# Binder edits against a DUF3768 domain-containing protein

The target is a DUF3768 domain-containing protein from Alphaproteobacteria.

Target sequence: MDARSKEHVARIRELNDAFRRSFAGGMVLTTCGVEGLPEMVKAKALQLVAAFDQFDVGNDPRGEHDFGSFELCNRTFFWKIDYYDERCEFGSADPSDPRQTTRVLTLMLASEY

Starting minibinder: GIVSYEILDYLFEGEVPRLHRKILKRYAKKGWKLKVRSIPLLGDPFAQFILEDKKGKKMSVIISAEDVKPR

Modelled complex:
């Protein structure tokens, strides 16, 4: 992978990390399964999303930091960031450009994936 | 409680991002009920809206306080 491709991925990663840590600059959704859980569990799950840092080659092979999983209260949660265009109709043509990208983070139970 | 989408427009005009408002209104047209769980005006770190369909299925939309601009 050339230096420009590595810089492109790093920029996507930086945007994803900034969004995930603050929930700012994009849409954050929770699914029906997550909404069925007690409030304290949902709050903790969102905290674990924001604090997530367990990326490795096995779960993050492209280095974008766009997916993760964690255990909480004997359940497996998934979170993922999807890149849409500014109308949220199709995939973004360039996820490194926030002017044409709407980021959507979804927190879900593994059973809902 | 349940909050009408007209009340949301009044309370948050210009503060809730356009895409979030568009999605909330889309679910309202489908008959989903909207509840406000938290708002940044009261010091919460984010606004949280709960959507519930006729069968009781729920989802939430979360908007960071950083995205809810003060008037």
């Amino acid at each position: 992978m050339d230096a420009r491709s590595k810089e492109h991925v790093a920029r996507i990663r930086e945007l994803n990390d900034a969004f995930r840590r603050s929930f700012a600059g994009g849409m954050v959704l929770t699914t029906c399964g997550v909404e069925g859980l007690p409030e304290m569990v949902k709050a903790k799950a969102l905290q674990l999303v924001a604090a997530f840092d367990q990326f490795d080659v096995g779960n993050d092979p492209r280095g974008e930091h766009d997916f993760g999983s964690f255990e909480l209260c004997n359940r497996t949660f998934f979170w993922k960031i999807d890149y849409y265009d500014e109308r949220c109709e199709f995939g973004s043509a360039d996820p490194s450009d926030p002017r044409q990208t709407t980021r959507v983070l979804t927190l879900m139970l593994a059973s809902e994936y | 409680g349940i909050v009408s989408y007209e009340i949301l427009d009044y309370l948050f005009e210009g503060e809730v991002p356009r895409l979030h408002r568009k999605i909330l209104k889309r679910y309202a047209k489908k008959g989903w009920k909207l509840k406000v769980r938290s708002i940044p005006l009261l010091g919460d770190p984010f606004a949280q809206f709960i959507l519930e369909d006729k069968k009781g299925k729920k989802m939430s939309v979360i908007i960071s306080a950083e995205d809810v601009k003060p008037r």

All structures and outcomes here are computed predictions, untested by experiment.

## Round 1: K58F/S60H

Q: Binder Lys58 and Ser60 form backbone hydrogen bonds with target Cys32 and Thr30, respectively, and both touch target Glu35. How do aromatic replacements fare?

A: The calculation disfavors them and finds no reliable pose. The rings may crowd the paired backbones, though neither edit is isolated.

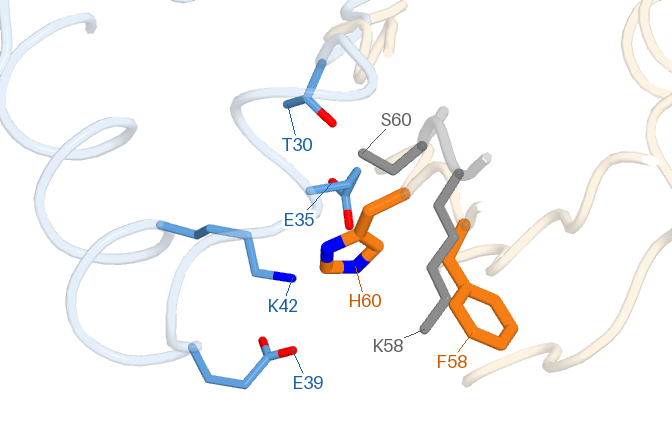
K58F/S60H overlaid on the earlier pose, with old side chains gray, new ones orange, and target Thr30, Glu35, Glu39 and Lys42 blue. Only one of the repeated predictions is pictured each time, with dashes for its possible hydrogen bonds; the text counts only contacts that most of the models share.

## Round 2: R37D/D67V

Q: Binder Arg37 forms salt bridges with target Glu35 and Glu39, while binder Asp67 touches target Ala24 and hydrogen-bonds to the Gly25 backbone. What does R37D/D67V do?

A: It is predicted to diminish binding, leaving the placement uncertain. Aspartate may repel the glutamates, and valine's side chain cannot hydrogen-bond.

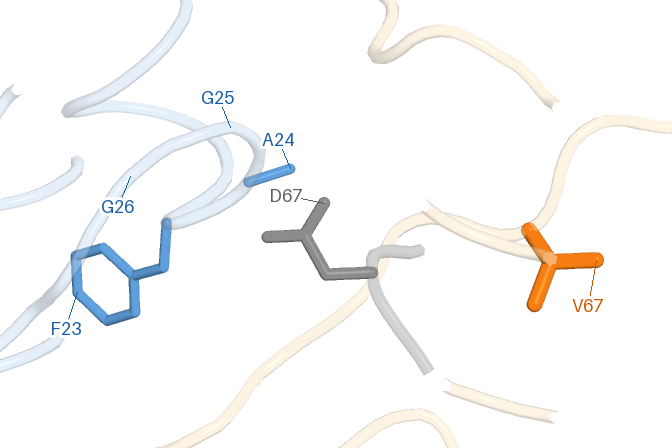
D67V overlaid on the earlier pose, beside target Ala24 and Gly25.

## Round 3: S64L

Q: Binder Ser64, on the fourth strand, rests against target Ala24. What happens with leucine?

A: The variant is a poorer predicted binder. No dependable pose emerges to explain why.

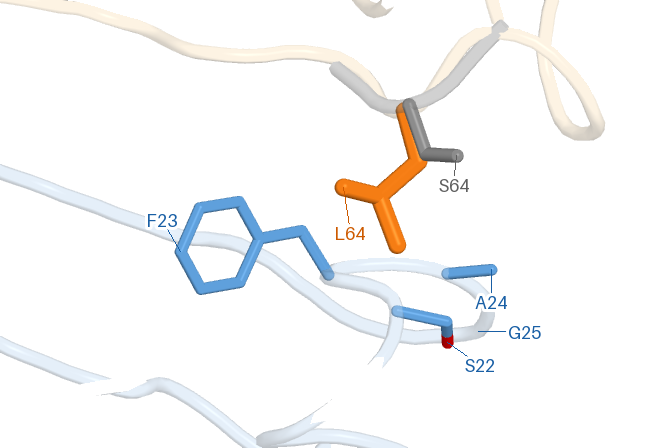
S64L overlaid on the earlier pose, near target Phe23 and Ala24.

## Round 4: H20E/E66D

Q: Binder His20, on the second helix, touches target Met27, and binder loop residue Glu66 touches target Ala24. How does H20E/E66D compare?

A: It is disfavored, with no clear docking position. A charge may suit nonpolar Met27 poorly, or the shorter aspartate may lose its contact.

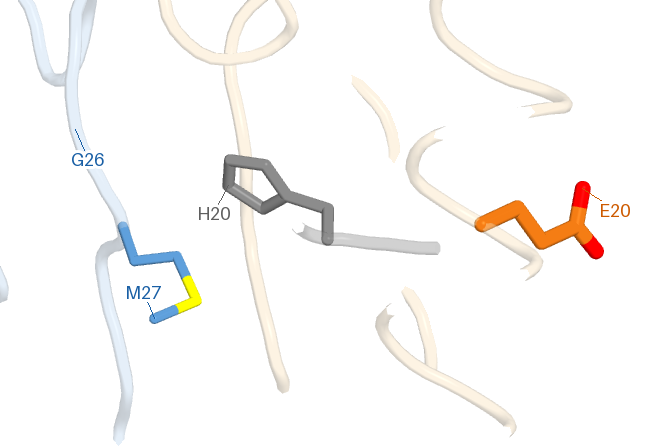
H20E overlaid on the earlier pose, beside target Gly26 and Met27.

## Round 5: G1D/S64D

Q: Binder Gly1 has no lasting target contact, while Ser64 meets target Ala24. What if both become aspartate?

A: Predicted binding diminishes, and the complex is unresolved. Burying a charge near Ala24 could be costly, although G1D may also contribute.

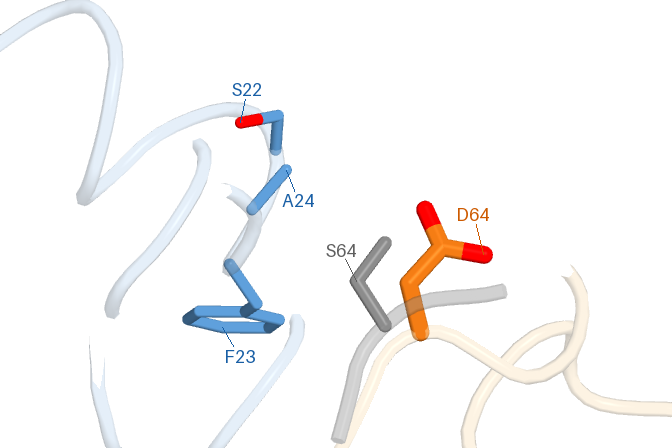
S64D with target Ser22, Phe23 and Ala24.

## Round 6: H20L/S64L

Q: Binder His20 and Ser64 contact target Met27 and Ala24, respectively. What does leucine at both positions do?

A: The pair is predicted to boost binding and enters the working design. Leu20 stays against Met27, and Leu64 reaches target Phe23 as well as Ala24. Binder Trp32 gains target Cys32 and binder Ile63 gains Met27, although binder Ser60 loses some hydrogen bonding.

Since S64L alone is disfavored, H20L makes the difference in this background, probably by giving Met27 a more hydrophobic partner.

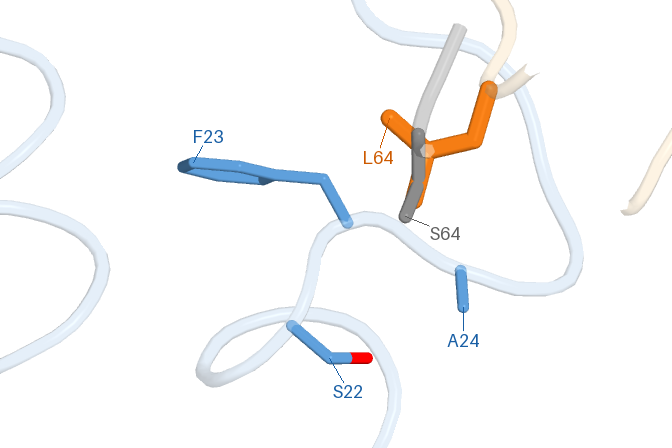
S64L with target Ser22, Phe23 and Ala24.

## Round 7: V61M/D67Y

Q: Binder Val61 lies against target Leu29, and binder Asp67 meets target Ala24 and Gly25. How do larger side chains fare?

A: They are strongly disfavored, and no trustworthy pose results. Methionine may fit the strand less well than valine, or tyrosine may disrupt the loop's hydrogen bond.

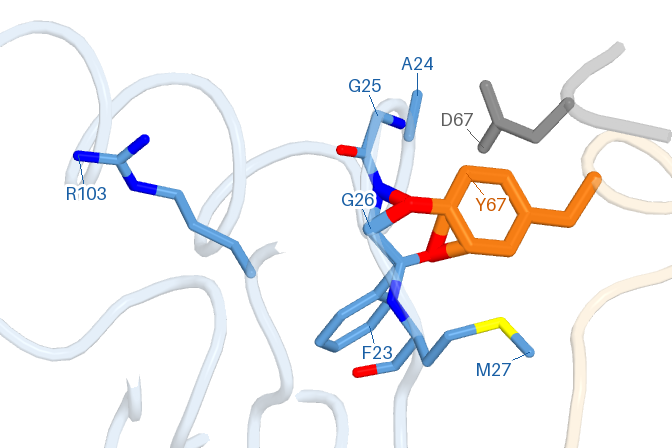
D67Y with target Phe23 through Met27 and Arg103.

## Round 8: M59Y

Q: Binder Met59, on the fourth strand, touches target Thr31. What does tyrosine do here?

A: It gives a far poorer predicted binder that cannot be placed reliably. A rigid ring may not fit where flexible methionine does.

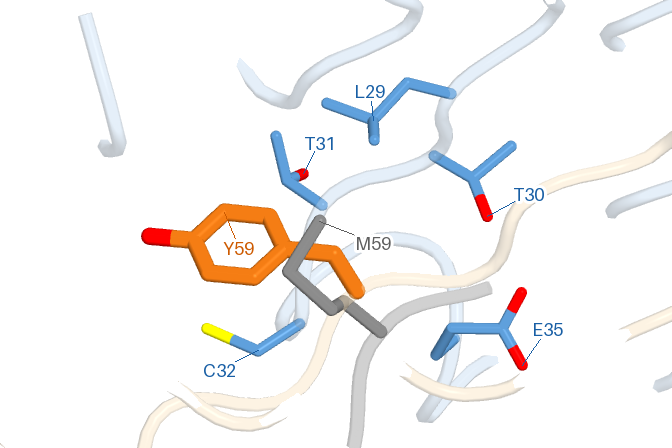
M59Y with target Leu29 through Cys32 and Glu35.

## Round 9: D67S

Q: Binder Asp67 touches target Ala24 and hydrogen-bonds to the Gly25 backbone. How does serine compare?

A: The calculation disfavors it and leaves the pose in doubt. Shorter, neutral serine is probably a weaker partner for that backbone.

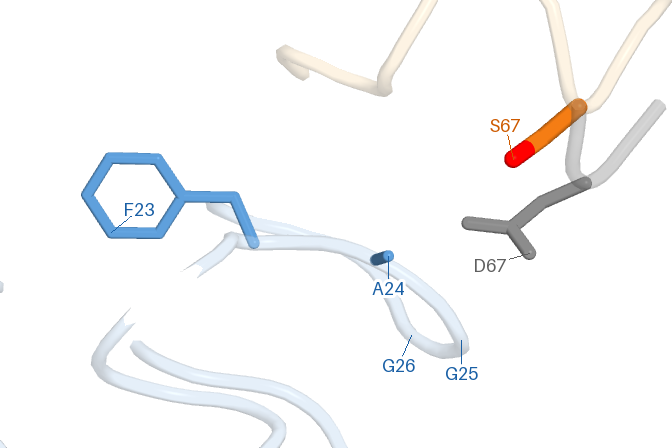
D67S with target Phe23 through Gly26.

## Round 10: L19M/D67L

Q: Binder Leu19 nestles among target Met27, Tyr84, Cys88, Thr102 and Val104, while binder Asp67 bonds to target Gly25. What follows from L19M/D67L?

A: Predicted binding falls sharply, with no settled arrangement. Altered helix packing, loss of the loop's polar contact, or both could be responsible.

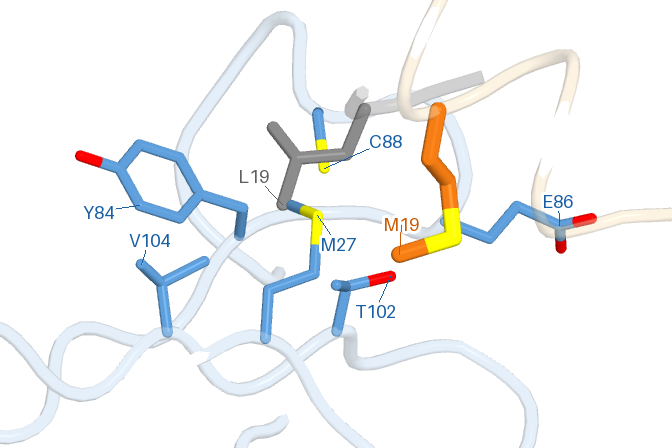
L19M with target Met27, Tyr84, Cys88, Thr102 and Val104.

## Round 11: D44N

Q: Binder Asp44, on the third strand, makes no persistent target contact. What happens when it becomes neutral asparagine?

A: The edit is strongly favored and joins the working design. Asn44 also lacks a steady partner, but binder Arg18 now hydrogen-bonds to the target Glu86 backbone, and binder Leu41 and Leu42 reach target Leu46 and Ser22, respectively. Binder Trp32 and Leu64 lose their contacts. The effect seems indirect: removing the charge may help the neighboring loop settle against the target.

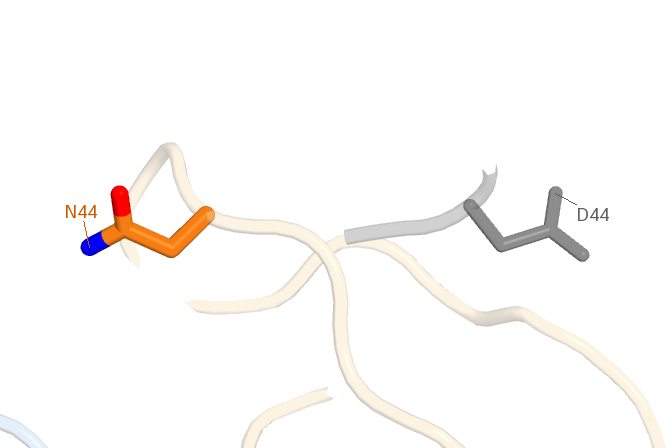
D44N, with the old binder overlaid on the new pose and no target residue near enough to draw.

## Round 12: Q48M

Q: Binder Gln48, on the third strand, only grazes target Glu35. How does methionine fare?

A: It is predicted to diminish binding. Met48 still just brushes Glu35, and binder Arg18 loses its bond to target Glu86. The local contacts do not explain the result.

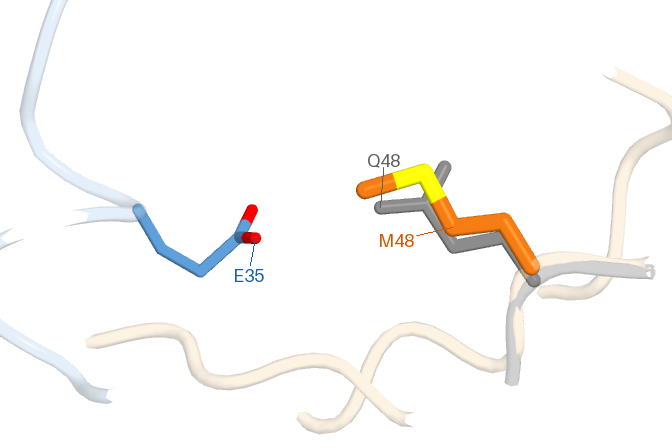
Q48M with target Glu35.

## Round 13: S60V

Q: Binder Ser60 pairs its backbone with target Thr30 and, in the working design, hydrogen-bonds to target Glu35. What does valine do?

A: It is heavily disfavored, yielding no credible pose. Valine lacks the hydroxyl and adds branching, which suggests this site prefers something small and polar.

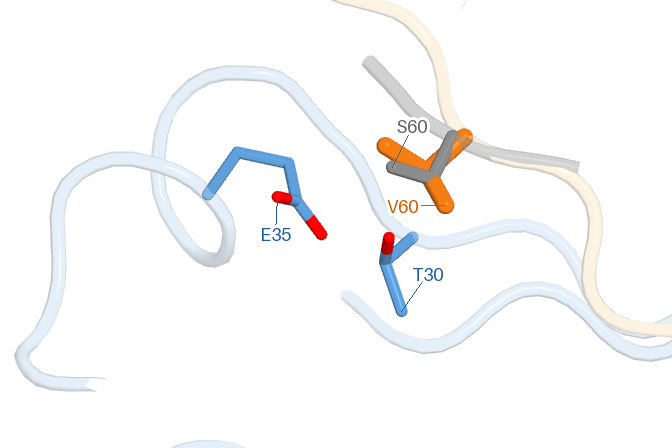
S60V with target Thr30 and Glu35.

## Round 14: K58Y

Q: Binder Lys58 now simply leans on target Glu35. How does tyrosine compare?

A: The variant is a much poorer predicted binder, even though Tyr58 hydrogen-bonds to the backbones of target Cys32 and Glu35. Losing a positive charge beside Glu35 may outweigh those bonds. Binder Arg37 also approaches like-charged target Lys42, and binder Arg18 releases target Glu86.

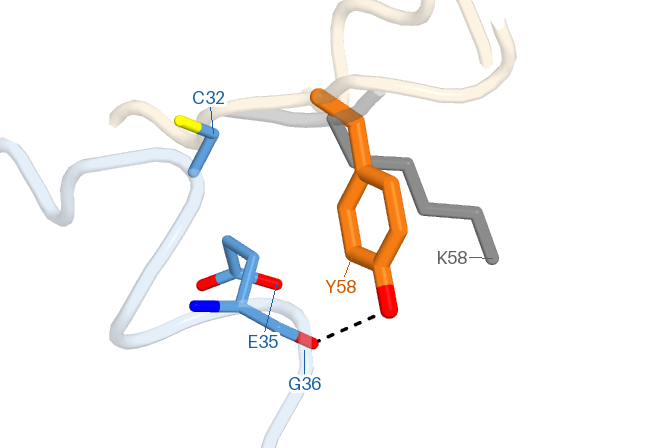
K58Y with target Cys32, Glu35 and Gly36.

## Round 15: F12E/S38Y

Q: Neither binder Phe12, on the first helix, nor Ser38, on the second strand, consistently touches the target. What does F12E/S38Y do?

A: It boosts predicted binding, and both edits are carried forward. Neither new residue holds a target contact. Binder Ser60 regains a hydrogen bond to target Thr30, while binder Arg18, Leu19 and Leu41 lose interactions. These shifts offer no clear explanation, and neither edit can be credited alone.

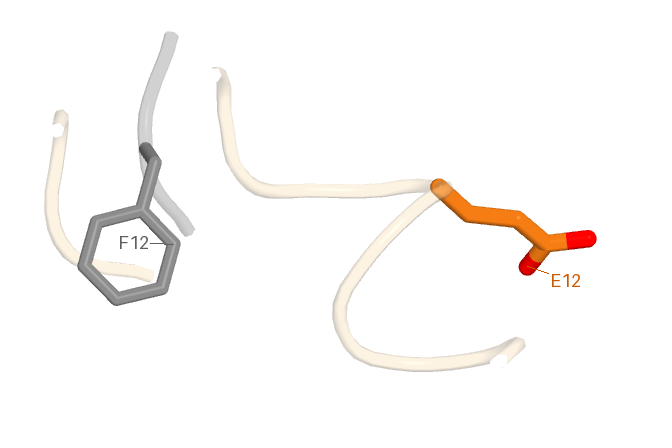
F12E, with the old binder overlaid on the new pose and no target residue near enough to draw.

## Round 16: L19F/L20M

Q: Binder Leu19 and Leu20 both contact target Met27, and Leu19 also meets target Tyr84 and Cys88. How does L19F/L20M fare?

A: The calculation disfavors it. Phe19 trades Tyr84 for target Thr102, Met20 only skims Met27, and binder Ser60 loses some contact with target Thr30 and Glu35. Shape probably matters here as well as hydrophobicity.

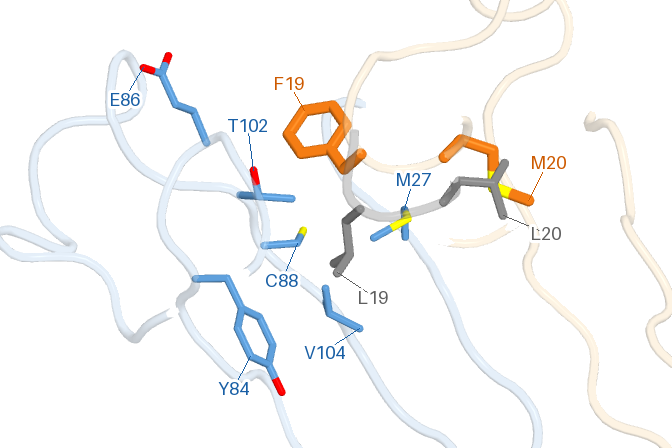
L19F/L20M with target Met27, Tyr84, Cys88 and Thr102.

## Round 17: I62R

Q: Binder Ile62 pairs its backbone with target Val28. What happens with arginine?

A: Predicted binding is greatly diminished. Arg62 keeps the pairing, hydrogen-bonds to target Thr30 and forms a salt bridge with target Glu35, but sits near target Lys42. Binder Lys22, Arg37 and Leu42 lose their links to target Cys88, Glu39 and Ser22, respectively. Repulsion and these losses plausibly outweigh the new bonds.

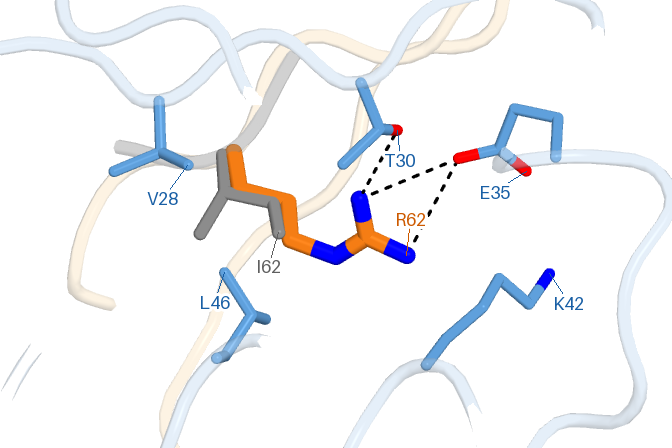
I62R with target Val28, Thr30, Glu35, Lys42 and Leu46.

## The final design: F12E/H20L/S38Y/D44N/S64L

The working design from round 15 ranks best. It has a confidently modelled interface and is a far better predicted binder than the start.

Final sequence: GIVSYEILDYLEEGEVPRLLRKILKRYAKKGWKLKVRYIPLLGNPFAQFILEDKKGKKMSVIILAEDVKPR

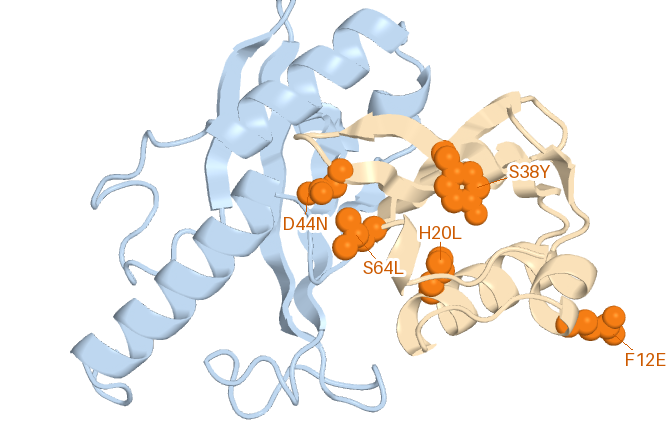
The final complex, with the target pale blue, the binder pale orange and side chains that differ from the start as orange spheres.

## What this target wants

The predictions favor a binder strand whose positions 60 and 62 pair with the backbones of target Thr30 and Val28. Along it, they prefer lysine at 58 and small, polar serine at 60, both beside target Glu35, with flexible methionine at 59 and branched hydrophobic residues at 61 through 63.

On the binder's second helix, they favor leucines at 19 and 20 against target Met27, with binder Arg18 and Lys22 meeting the target loop around Cys88. Binder Leu42 and Phe46 supply hydrophobic cover for target Phe23, and binder Arg37 offers a positive charge to target Glu39. Binder Asn44, Asp67 and the Glu12/Tyr38 pair are also preferred, despite lacking steady contacts in the final complex.

The calculations argue against tyrosine at binder positions 58 or 59, valine at 60, and arginine at 62 near target Lys42. Extra hydrogen bonds or salt bridges do not by themselves make a better predicted binder.